# Designing a helical minibinder against a BrnT family toxin

The surface covered by this binder combined strands, short helical stretches and loops, with aromatic and aliphatic side chains lying among many charged ones. It belonged to a bacterial toxin of the BrnT family, and the binder was a helical miniprotein of 83 residues.

Target sequence: MDFDFIWDDEKYQRVVADHAVRFYEVVSAFDDPNGYETNDPAGHSDRWLWVGQTVQGRILAVVYTEEELPLYRLITAFDAEGRWLDAYHQRQRI

Starting binder sequence: MSKKEQVAELLEAYIAELDEAIEEFVEGGKPYEATEDDLDAIFIKHINKLRAILRGDPNYPATAHLFFRVWKFYMRKLAELAQ

Co-folded model of the target and the binder:
Amino acid sequence: MDFDFIWDDEKYQRVVADHAVRFYEVVSAFDDPNGYETNDPAGHSDRWLWVGQTVQGRILAVVYTEEELPLYRLITAFDAEGRWLDAYHQRQRI
Amino acid sequence: MSKKEQVAELLEAYIAELDEAIEEFVEGGKPYEATEDDLDAIFIKHINKLRAILRGDPNYPATAHLFFRVWKFYMRKLAELAQ
């Protein structure tokens, strides 16, 4: 699916500094046909987690909100680990 | 300056910066990944400025979509040039 995204500059710069995740990587991870969506691990009912693979093979966990639909607001992104990475690998591929 | 004029001026600046980033790559003065970083930074800077101009304006979502589609076009252009 082809998503439209926005990101607060201060949050983006922090993600770059802390996790070395770039905006173009996040966009490509949302294009992953084998990616999946789940609930925000911190329990915010207006946020979601996308787990998807970038074009370079990196598997990201991306927190976002639908606050400004049709644009998705990105909150944070980091390398998928633990149960999210395990779930990603267990999914069927064609 | 009216909102309409501010948006038009912003779009002009946005496209000019995107063009310049591509020209730097084509001329061999900048690596591919550094150019990707520049295109990202250009988009984020200009979308945040657009949001400030059109805060509360019903035209913001459609205009933001245009800025995002322009960014995707330039990302694809860069990828094609790098082949």

Every structure here was computed, and every effect reflects a prediction model's assessment of the interface, with nothing measured. The starting binder met the target through its second and third helices. Each mutant was built on, and compared with, the best design up to that point, called the working design.

1. Phe43Glu/Arg51Lys, both in helix 2, was predicted to be very harmful. Binder Phe43 had rested against target Phe23, and binder Arg51 had formed a salt bridge with target Glu68, but the mutant could not be placed reliably on the target. A carboxylate beside an aromatic ring seemed a likelier problem than the exchange of one positive residue for another, although the changes were not tested separately.

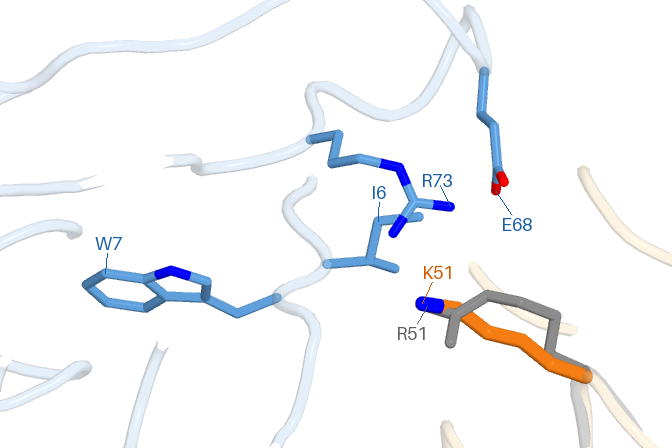
Arg51Lys, overlaid on the earlier pose near target Ile6, Trp7, Glu68 and Arg73, with the old side chain gray, the new one orange and target residues blue. Dashes in these pictures mark polar contacts in a single prediction; the description keeps to bonds found in a majority of the models.

2. Phe43Tyr was predicted to be very helpful. The ring stayed against target Phe23, while the added hydroxyl formed a hydrogen bond with the backbone of target Phe5, probably anchoring helix 2 to that strand. Elsewhere, binder Arg51 moved its salt bridge from target Glu68 to Glu67, and binder Tyr60 gained packing and a hydrogen bond with the same Glu67. This mutant became the working design.

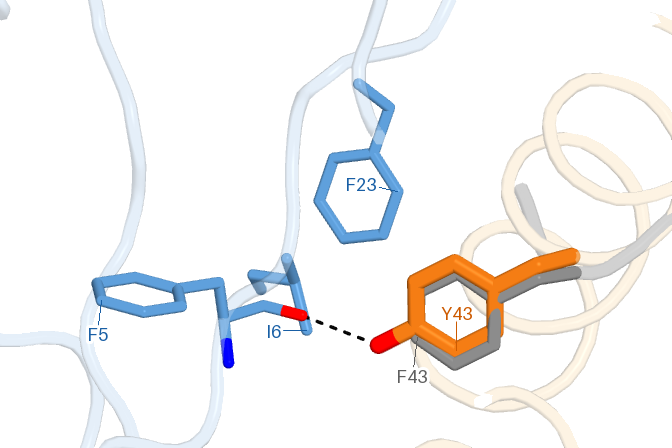
Phe43Tyr beside target Phe5, Ile6 and Phe23.

3. For Ile44Ala, in helix 2, the predicted effect was strongly harmful. The isoleucine had nestled among target Asp9, Tyr12 and Phe23, and with alanine there was no convincing complex. A lone methyl group was presumably too small to fill the space between those side chains.

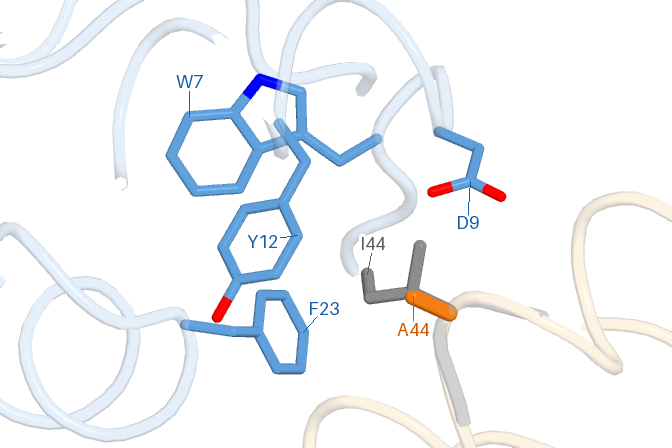
Ile44Ala, overlaid on the earlier pose among target Trp7, Asp9, Tyr12 and Phe23.

4. Ile44Ala/Trp71Asn was also predicted to be very harmful. Besides trimming the isoleucine, it replaced a broad helix 3 ring, which had covered target Phe23, Tyr24 and Val27, with a small polar amide. The binder's position became uncertain. Because Ile44Ala had done that alone, the cost of losing the tryptophan could not be judged.

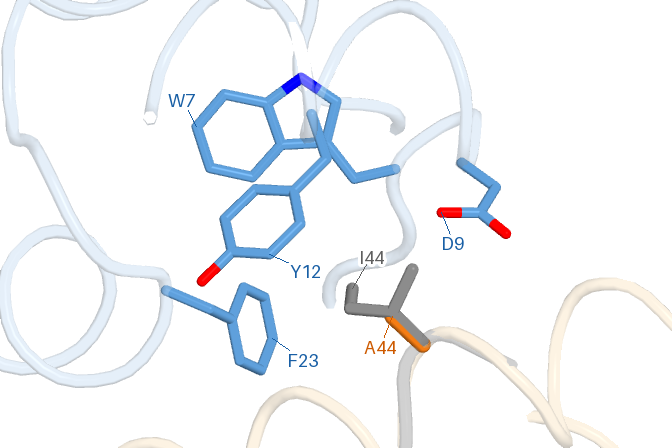
The Ile44Ala change of this pair, set on the earlier pose with target Trp7, Asp9, Tyr12 and Phe23.

5. Glu36Leu/Asp40Phe, which made two acidic helix 2 positions hydrophobic, was predicted to be highly harmful. Binder Leu36 still touched target Tyr24, as the glutamate had. Binder Phe40 lay against target Tyr12 and Phe23 but lacked the aspartate's hydrogen bonds to the backbone of target Phe23 and Tyr24. Binder Ile44 also lost its packing, which suggested that the new ring had crowded it out.

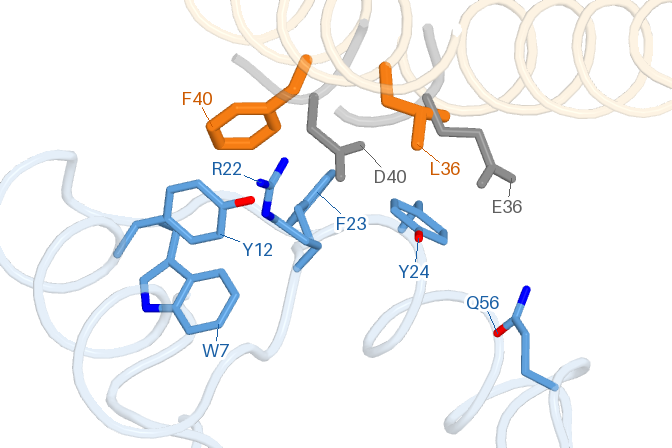
Glu36Leu and Asp40Phe near target Tyr12, Arg22, Phe23 and Tyr24.

6. Glu23Arg/Glu36Lys, a pair of charge reversals, was predicted to be helpful. Binder position 23, in helix 1, had no consistent contact with the target before or after. Binder Lys36 kept the packing against target Tyr24, and binder Glu33 gained a hydrogen bond to that tyrosine. Extra positive charge may have suited this generally acidic target, but neither change could be credited alone. Both joined Tyr43 in the working design.

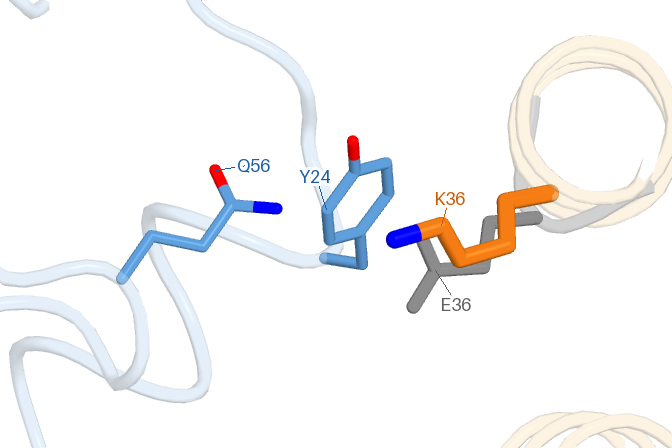
Glu36Lys beside target Tyr24 and Gln56.

7. The prediction for Tyr43Phe/Tyr60Asp was very harmful, with no dependable arrangement of the two proteins. The first change removed the hydroxyl that had reached the backbone of target Phe5, reversing mutant 2. The second removed a helix 3 tyrosine that had hydrogen bonded to target Glu67 and lain along Glu67, Glu68 and Leu71. An aspartate facing those glutamates may have added repulsion.

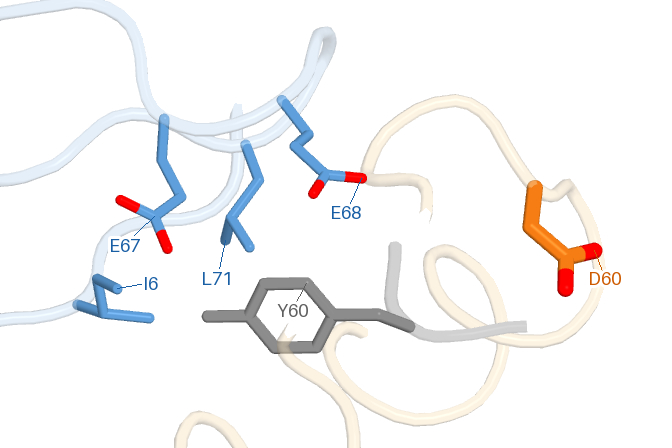
Tyr60Asp, overlaid on the earlier pose near target Ile6, Glu67, Glu68 and Leu71.

8. Ile47Leu/Ala64Leu, in helices 2 and 3 respectively, was predicted to be strongly harmful. Binder Leu47 still met target Ile6, and binder Leu64 kept the alanine's contact with target Leu71 while also reaching Ile6. Binder Arg51 stopped packing against target Glu67, but the contacts did not readily explain so large an effect. Two leucines may have fitted poorly around the same target side chain.

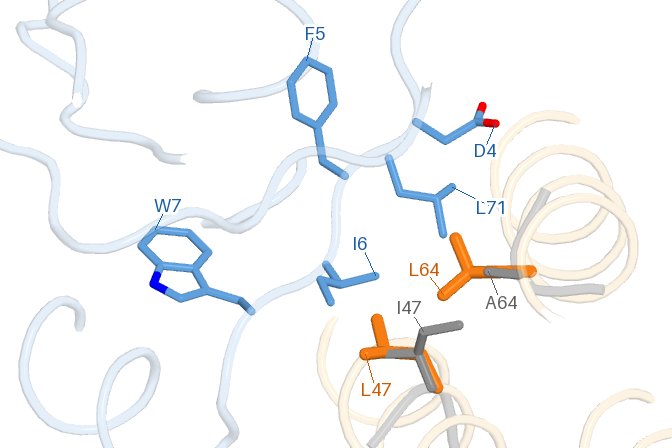
Ile47Leu and Ala64Leu with target Phe5, Ile6, Trp7 and Leu71.

9. Asp40Asn was predicted to be very harmful. The aspartate had packed against target Phe23 and Tyr24 and hydrogen bonded to their backbone, whereas the asparagine mutant had no well-defined docking. The two side chains are almost the same size, so the likely difference was chemical. A carboxylate can accept hydrogen bonds from backbone NH groups through both oxygens, while the amide loses the charge and trades one acceptor for a donor.

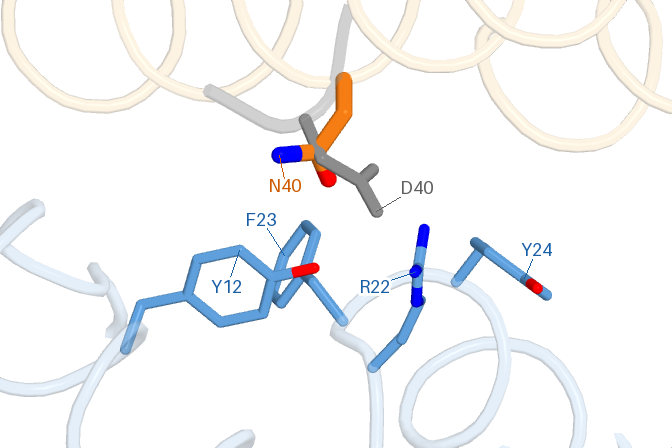
Asp40Asn near target Tyr12, Arg22, Phe23 and Tyr24.

10. Together, Asp40Val/Trp71Leu were predicted to be highly harmful, and the modelled complex was unreliable. Valine could not replace the aspartate's hydrogen bonds to the target backbone, and leucine offered less surface than tryptophan to target Phe23, Tyr24 and Val27. Given mutant 9, losing the aspartate may have been enough.

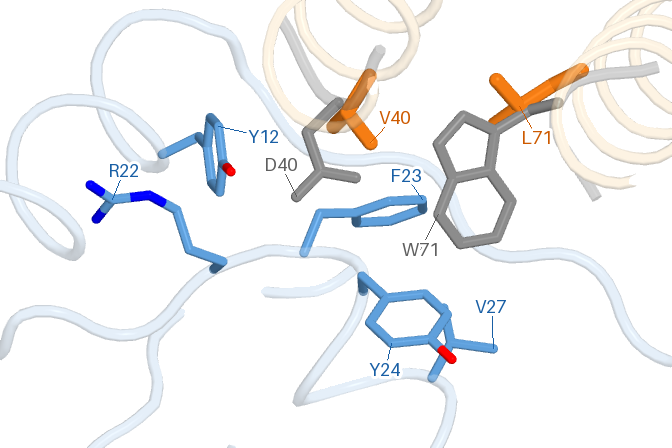
Asp40Val and Trp71Leu with target Tyr12, Arg22, Phe23, Tyr24 and Val27.

11. Glu33Asp/Trp71Asn came out as very harmful in the prediction, with the binder's placement left in doubt. One change shortened the helix 2 side chain that had hydrogen bonded to target Tyr24, and the other took the large ring off target Phe23, Tyr24 and Val27. With binder Asp40 and Ile44 both intact, this was the clearest suggestion that Trp71 mattered, though Glu33Asp could have contributed.

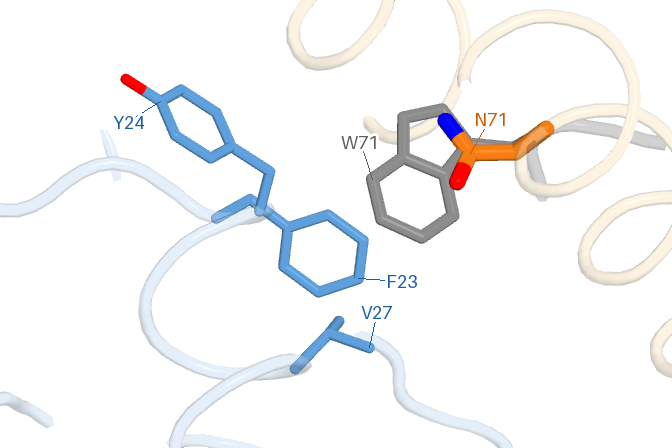
Trp71Asn beside target Phe23, Tyr24 and Val27.

12. Tyr43Val was predicted to be strongly harmful. Valine still touched target Phe23 but could not hydrogen bond to the backbone of target Phe5. New contacts, binder Arg51 against target Ile6 and a salt bridge from binder Lys72 to target Asp2, did not compensate. As the comparison with phenylalanine had suggested, this site seemed to favor the tyrosine's reach and hydroxyl over hydrophobic contact alone.

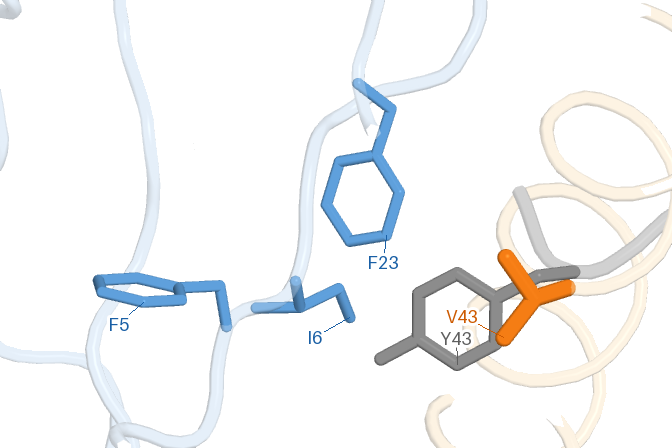
Tyr43Val beside target Phe5, Ile6 and Phe23.

13. With Arg51Ser/His65Glu, the predicted result was very harmful. Binder Arg51 had formed salt bridges with target Asp8 and Glu67, despite lying near the target's positive Arg73, while serine only grazed target Ile6. In helix 3, binder His65 had packed against and hydrogen bonded to target Asp4, and glutamate put a like charge beside it. Both changes plausibly worsened the match with the target's acidic groups.

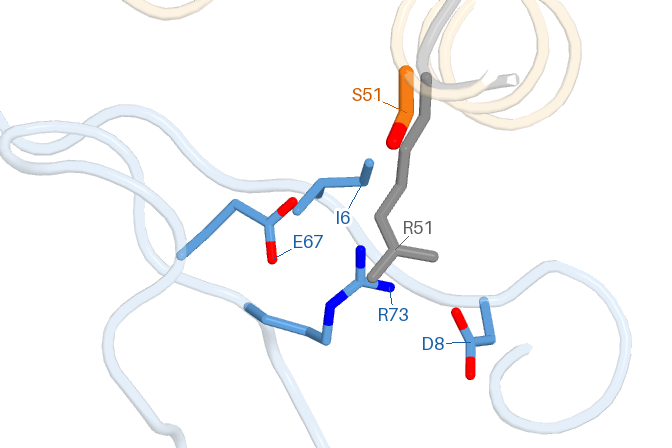
Arg51Ser among target Ile6, Asp8, Glu67 and Arg73.

14. Ile47Trp/Pro61Met was predicted to be highly harmful. Binder Ile47 had sat against target Ile6, and binder Pro61, early in helix 3, against target Glu68. No trustworthy complex emerged for the mutant. Tryptophan may have been too bulky, or replacing the proline may have altered the local backbone, and the pair could not distinguish these explanations.

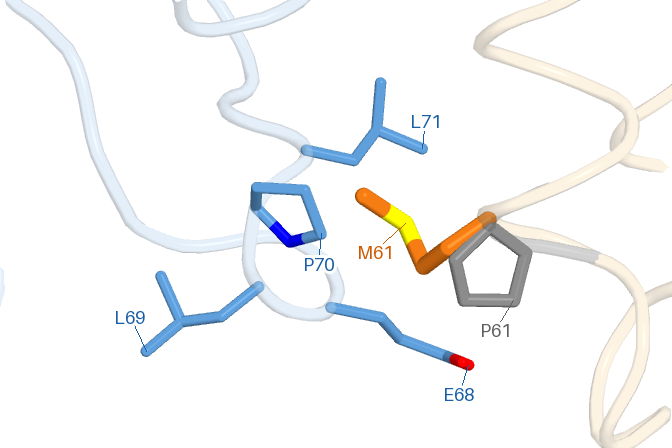
Pro61Met, overlaid on the earlier pose near target Glu68, Leu69, Pro70 and Leu71.

15. Ile44Ala/Trp71Arg was very harmful by prediction, leaving the binding arrangement unresolved. Arginine brought a flexible, charged side chain to the spot where tryptophan had covered target Phe23, Tyr24 and Val27. That was probably a poor match, but shrinking binder Ile44 was already sufficient to account for the result.

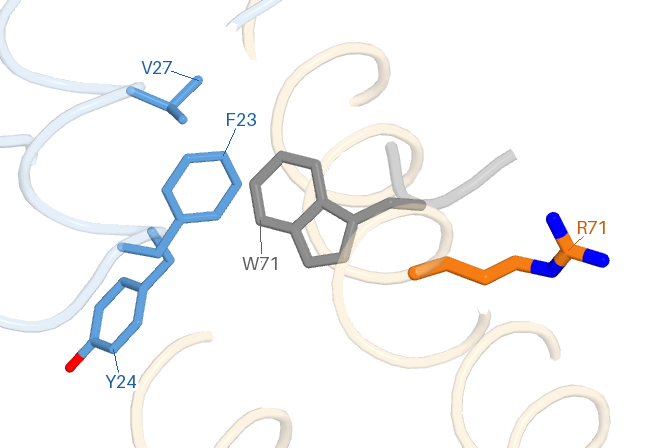
Trp71Arg beside target Phe23, Tyr24 and Val27.

16. Ile44Ala/Tyr60Glu was predicted to be very harmful, and the binder found no clear position. Glutamate replaced the ring that had lain along target Glu67, Glu68 and Leu71, bringing negative charge toward an acidic stretch. As in mutant 7, the accompanying change could explain the outcome, so the contribution of binder Tyr60 remained uncertain.

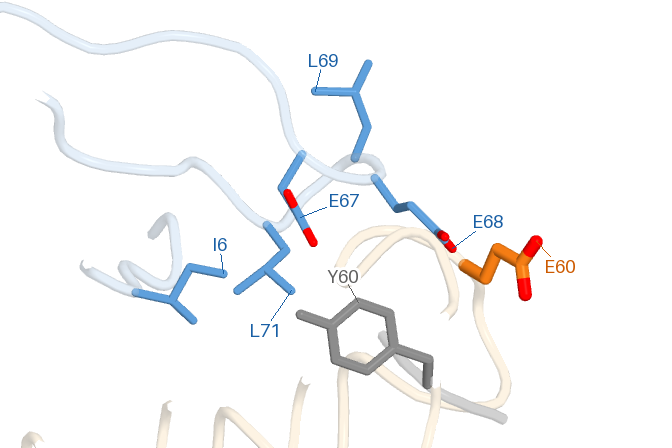
Tyr60Glu, overlaid on the earlier pose near target Glu67, Glu68, Leu69 and Leu71.

The best design overall was mutant 6, which carried Glu23Arg/Glu36Lys/Phe43Tyr relative to the start. It was predicted to be far better than the starting binder, and its interface was modelled with confidence.

Final binder sequence: MSKKEQVAELLEAYIAELDEAIREFVEGGKPYEATKDDLDAIYIKHINKLRAILRGDPNYPATAHLFFRVWKFYMRKLAELAQ

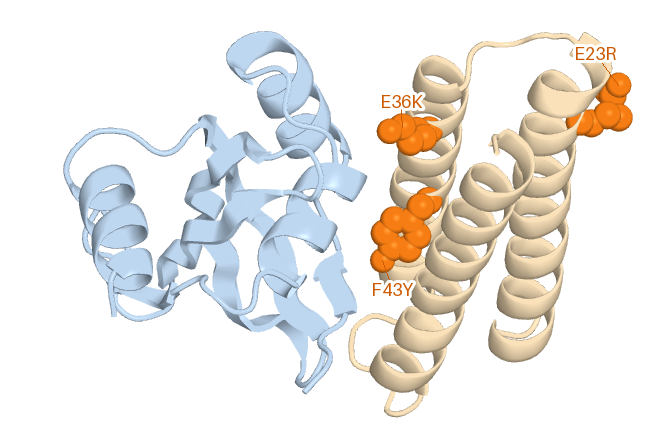
The whole final complex, with the target pale blue, the binder pale orange and the side chains that differ from the start as orange spheres.

The predictions favored a binder that surrounded target Phe23 and Tyr24 with close packing and also hydrogen bonded to the target's backbone. Single changes gave the firmest evidence, all in helix 2 of the binder: a carboxylate at position 40 for the backbone of those two residues, a tyrosine at 43 to reach the backbone of target Phe5, and a substantial hydrophobic side chain such as isoleucine at 44.

Paired changes gave more tentative support to large aromatics at binder positions 60 and 71, isoleucine at 47 with a small alanine at 64, and Arg51 and His65 facing acidic target residues. Positive residues at binder positions 23 and 36 were favored together. Binder Phe68 also lay against target Phe23 and Val27, but was never varied. The changes to avoid, according to the predictions, were those that removed hydrogen bonds to the target backbone, shrank the central packing residues, added bulk around target Ile6, or placed negative charge beside target Asp4, Glu67 and Glu68.